The target is a lysozyme from Octopodidae, the octopus family.

Target sequence: MLKQLTVLAVLFITCLAAKRKFAGGPIPQDCLECMCQVESNCSVTLCKHGTGCGYFHLTFEEWIECGRLFGSWQKCANDLKCSSNCVQLYVVLYNYRCGVHTCEHFARTFNGGPENCQEDSTLPYWRKISKCLKYQ

Starting binder sequence: QSEAKEEEDFEEFKEELKSLIRILRYIIEAIEKADPSQREGYMILLQIVLERIKEVIEEYKEKIKKQ

All structures and outcomes here are computed predictions, and none comes from an experiment.

What does the swap L20A do in the binder's first helix?

Result: Predicted binding is much weaker than for the starting design, which remains the reference, the best design so far. L20 rests against the target's G67, whereas the alanine variant cannot be placed reliably. Glycine has no side chain, so the binder probably needs leucine's reach to cover this surface.

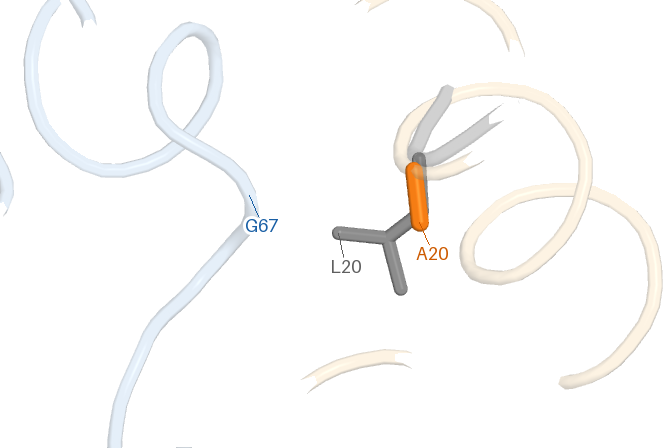
L20A near target G67, overlaid on the earlier pose, with the old side chain gray, the new one orange and target residues blue. The close-ups each come from a single predicted structure, whose polar contacts are dashed; the text goes by what most predictions agree on, which may be fewer bonds.

How does S19F, one position earlier, fare?

Result: It scores far below the reference. The small serine only grazes the target's I64, and with phenylalanine no dependable pose emerges. There may be too little room for an aromatic ring.

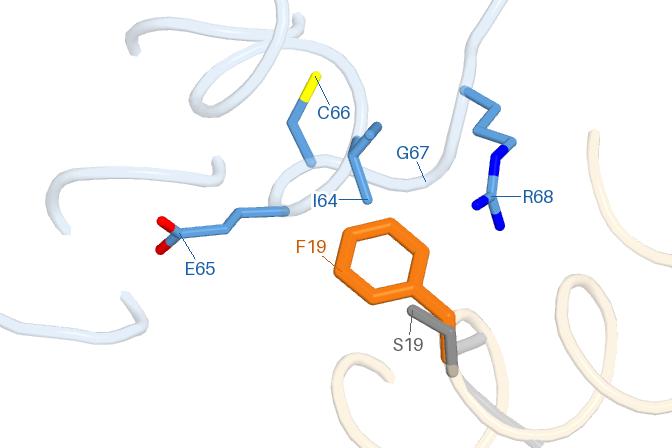
S19F, overlaid on the earlier pose, with target I64, E65, C66, G67 and R68.

What follows from E16I in the first helix?

Result: Predicted binding is about the same, and the swap is not kept. Isoleucine lies against the target's R68, as glutamate does, so this contact seems not to need a negative charge. Binder R22 gains contact with target L93 while binder I23 loses it.

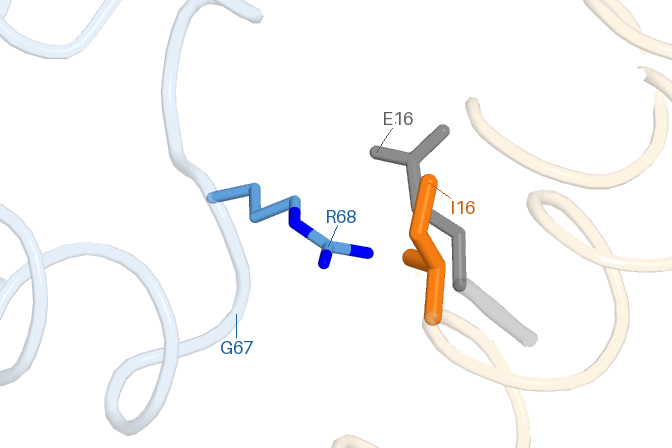
E16I with target G67 and R68.

Further along that helix, what does A30V do?

Result: The swap is expected to hurt badly. A30 just brushes the target's V92, and the valine variant has no convincing placement. A branched side chain may crowd this spot or sit less comfortably in the helix.

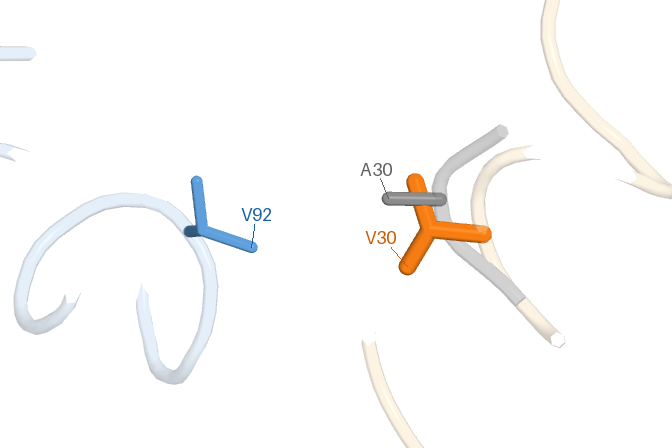
A30V with target V92.

What is the effect of I48V in the binder's second helix?

Result: Predicted binding is much stronger, and this variant becomes the reference. Valine keeps isoleucine's contact with the target's N85, while binder L45 loses its packing with target V92. The slightly smaller side chain may let the helix settle better, but the contacts do not explain so large a gain.

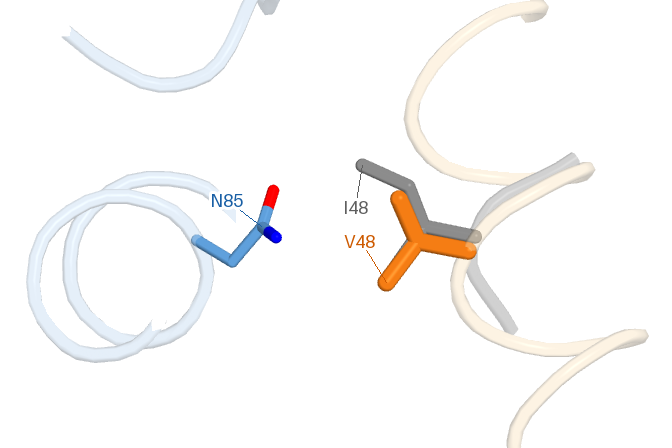
I48V with target N85.

How does L20M compare with this new reference?

Result: It is predicted to weaken binding and is dropped. Methionine still covers the target's G67, which may be why it does less harm than alanine. Its flexible, unbranched chain probably fits less snugly than leucine.

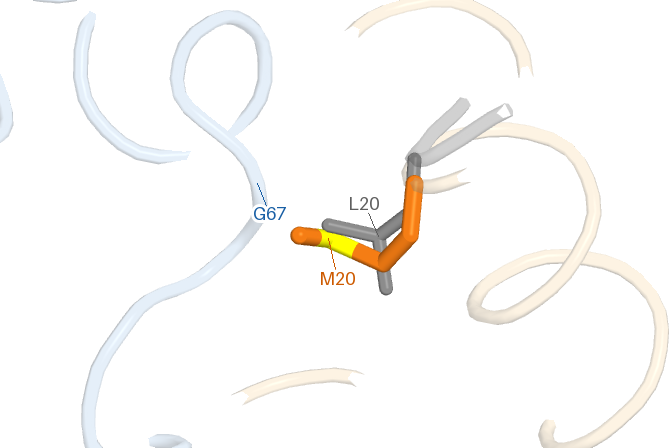
L20M with target G67.

What happens with I23R in the first helix?

Result: The variant falls far below the reference in predicted binding. I23 nestles against the target's C66 and L93, but with arginine the binder finds no reliable pose. A long, charged side chain is probably hard to bury in this nonpolar patch.

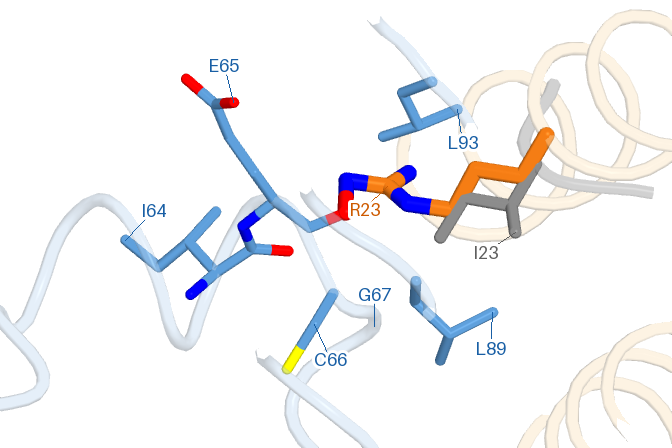
I23R with target I64, E65, C66, G67, L89 and L93.

What does Q38L do in the second helix?

Result: It scores about level with the reference, which stays. Glutamine here only skims the target's H101, and leucine lightly touches both H101 and P26. Such glancing contacts seem to contribute little.

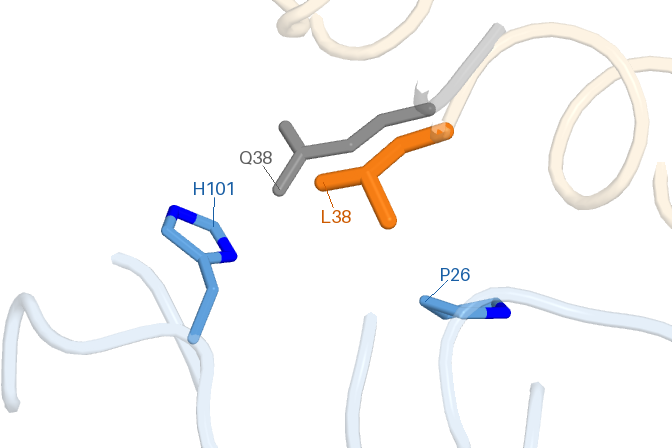
Q38L with target P26 and H101.

Back in the first helix, how does I23L fare?

Result: The swap is expected to help, and it joins I48V in the reference. Leucine meets the target's C66 and L93 just as isoleucine does. It keeps the nonpolar character that arginine lacks, and its different branching may suit the patch or the helix better.

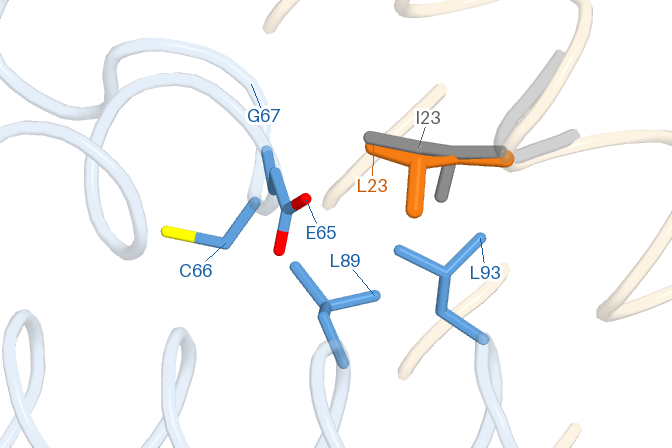
I23L with target E65, C66, G67, L89 and L93.

What comes of L20W?

Result: Predicted binding is far weaker. Leucine's contact with the target's G67 gives way to a complex with no trustworthy pose. With alanine, methionine and tryptophan all scoring below leucine, this site appears selective for both size and shape.

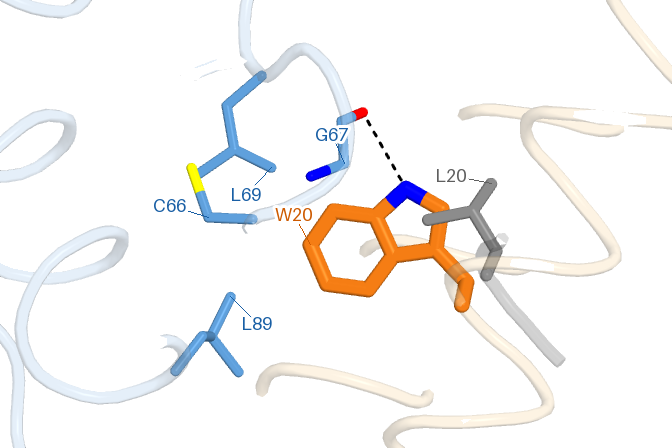
L20W with target C66, G67, L69 and L89.

What does A30V do now that the reference carries I48V and I23L?

Result: It again scores below the reference, though less severely. Valine, like alanine, makes only faint contact with the target's V92, so its bulk adds no real packing. Binder Y42 gains a hydrogen bond to target H101, evidently without making up the loss.

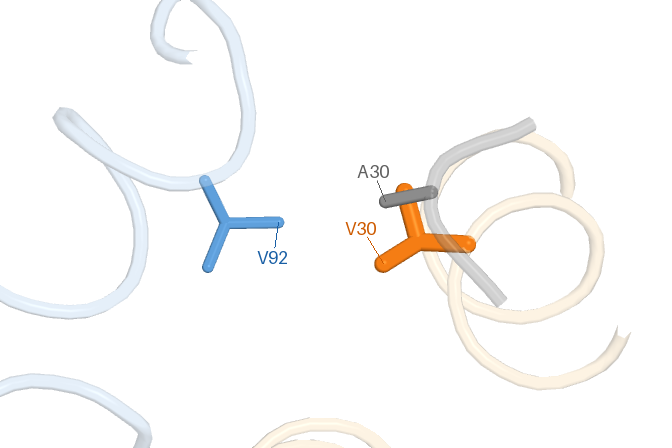
A30V with target V92.

How does Y42K in the second helix turn out?

Result: It is predicted to weaken binding. The tyrosine lies against the target's P26 and V92, whereas lysine merely brushes them and H101. Binder I27, Q38 and L45 pick up contacts with target L89, H101 and V92 respectively, but these apparently cannot replace the broad ring.

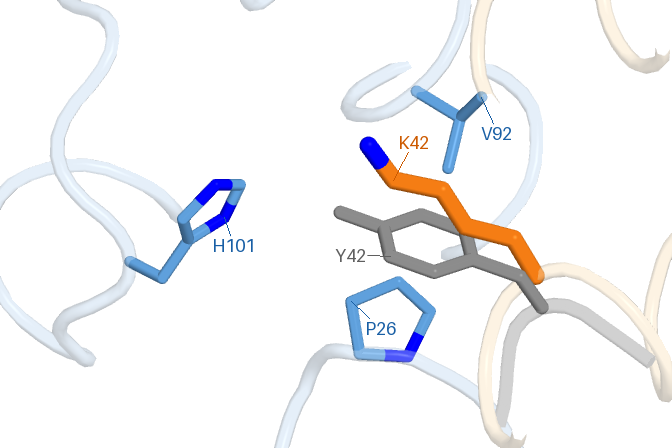
Y42K with target P26, V92 and H101.

What is the effect of V48E?

Result: The swap is expected to hurt greatly. Glutamate trades valine's packing on the target's N85 for a salt bridge with the target's R20. Meanwhile, binder L20 loses contact with target G67, binder V49 leaves target L89, and binder R52 loses its hydrogen bond to the G67 backbone. The charge pair seems to come at the expense of the wider fit.

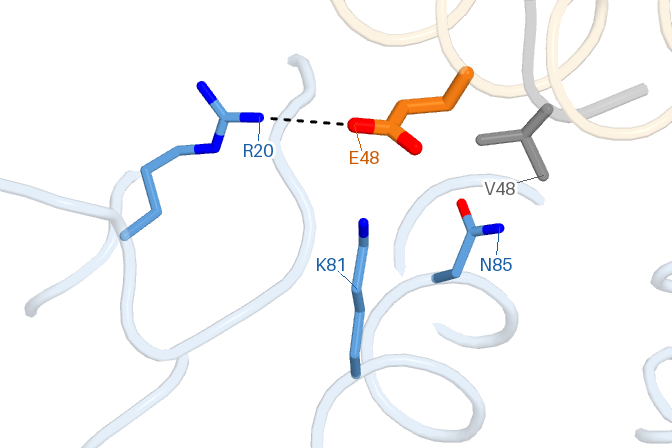
V48E with target R20, K81 and N85.

What does E16W do in the first helix?

Result: Predicted binding is weaker. In the current reference, E16 hardly reaches the target's R68, while tryptophan packs against it and hydrogen-bonds to the backbone of target G67. These added contacts do not explain the decline, though the large ring may be awkward to accommodate.

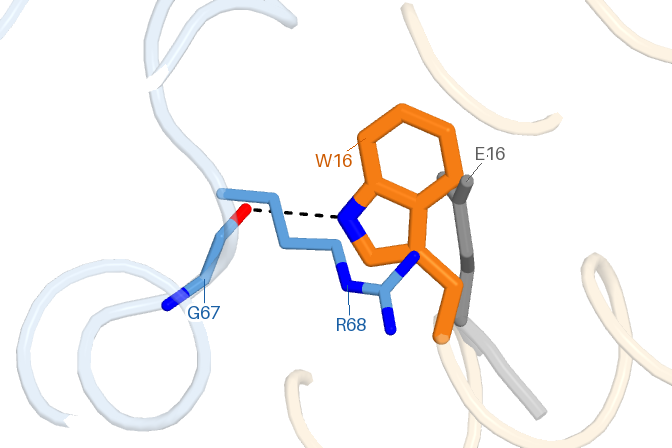
E16W with target G67 and R68.

How does E16I fare against the current reference?

Result: It is predicted to strengthen binding and is carried forward with I48V and I23L. Isoleucine turns glutamate's faint touch on the target's R68 into real packing, and binder Y42 gains a hydrogen bond to target H101. A compact nonpolar group may suit the arginine's hydrocarbon stem. The swap was neutral in the starting design, where glutamate already packed there, so its value seems to depend on context.

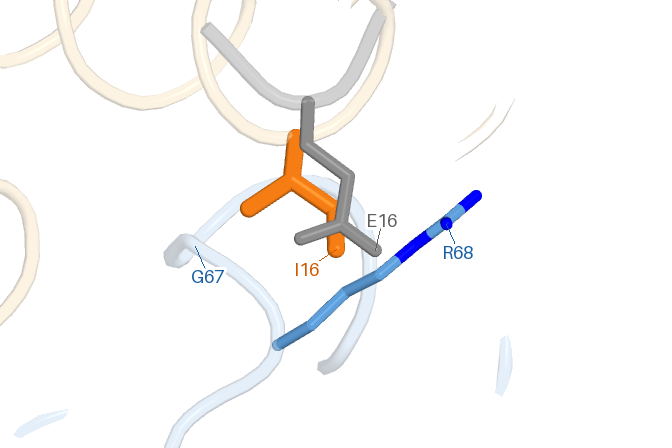
E16I with target G67 and R68.

What about K18A, in the same helix?

Result: Predicted binding is essentially unchanged, so lysine stays. Neither residue makes lasting contact with the target. The hydrogen bond to target H101 passes from binder Y42 to binder Q38, suggesting that its exact source matters little.

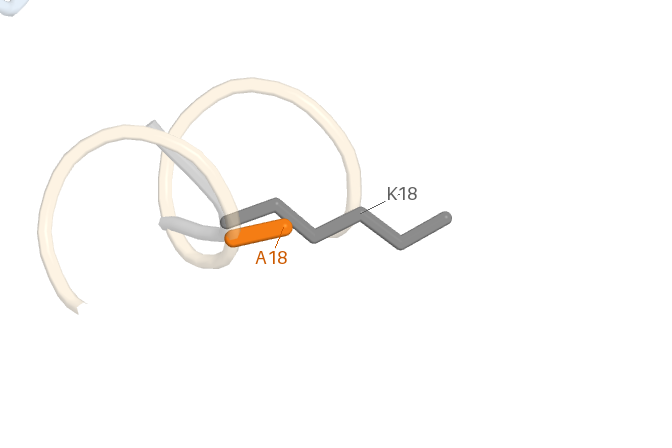
K18A, with no target residue close enough to be drawn.

What follows from Y42D in the second helix?

Result: This variant scores below the reference. Aspartate scarcely reaches the target's P26 and V92 and loses tyrosine's hydrogen bond to target H101, although binder I27 and L45 gain contact with V92. Since both charges do worse here, the missing ring is the likely cause.

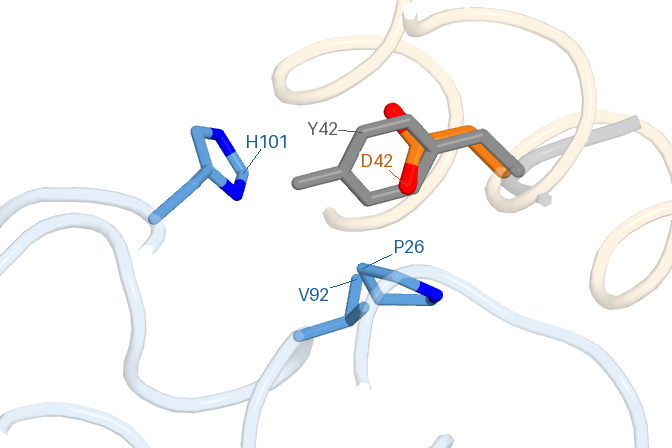
Y42D with target P26, V92 and H101.

How does Q38M compare?

Result: It makes no clear difference to predicted binding and is not kept. Glutamine now packs against the target's H101. Methionine does too and also reaches target P26, while binder Y42 adds packing with H101. As with leucine, extra nonpolar contact here seems to bring little.

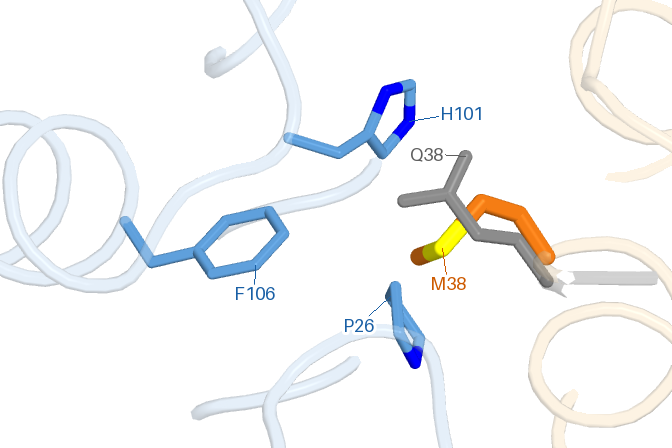
Q38M with target P26, H101 and F106.

The best design overall carries E16I, I23L and I48V. It scores far above the start, and its interface is predicted with confidence.

Final binder sequence: QSEAKEEEDFEEFKEILKSLIRLLRYIIEAIEKADPSQREGYMILLQVVLERIKEVIEEYKEKIKKQ

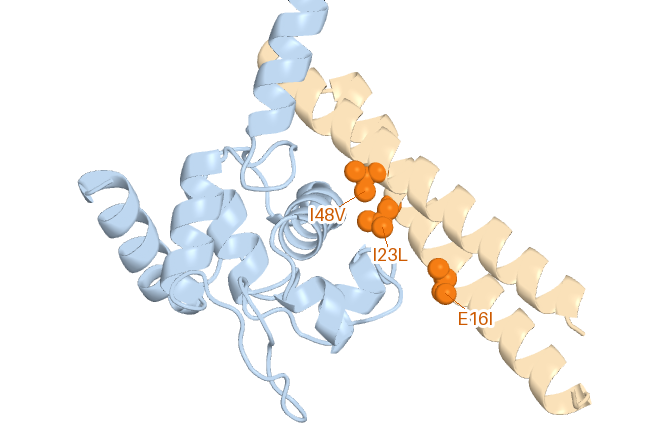
The whole final complex, with the target pale blue, the binder pale orange and side chains that differ from the start as orange spheres.

Against this target, the predictions favor closely fitted, mostly nonpolar side chains. On the binder's first helix, they favor leucine at 20 over target G67, leucine at 23 against target C66, L89 and L93, and, with the other kept swaps present, isoleucine at 16 beside target R68. Positions 19 and 30 do better small, with S19 hydrogen-bonding to the backbone of target I64 in the final model. On the second helix, they favor tyrosine at 42 against target P26 and V92, and a compact valine at 48 against target N85.

Other modelled contacts are untested by swaps: binder R22 and Y26 on target L93, binder I44 on target G24, binder L45 on target P26, Q88 and L89, and binder R52 hydrogen-bonding to the target backbone at G67 and R68. Binder positions 18 and 38 tolerate the swaps tried. The predictions argue against large rings at 16, 19 and 20, and against the charged residues tried at 23, 42 and 48, even when a salt bridge forms.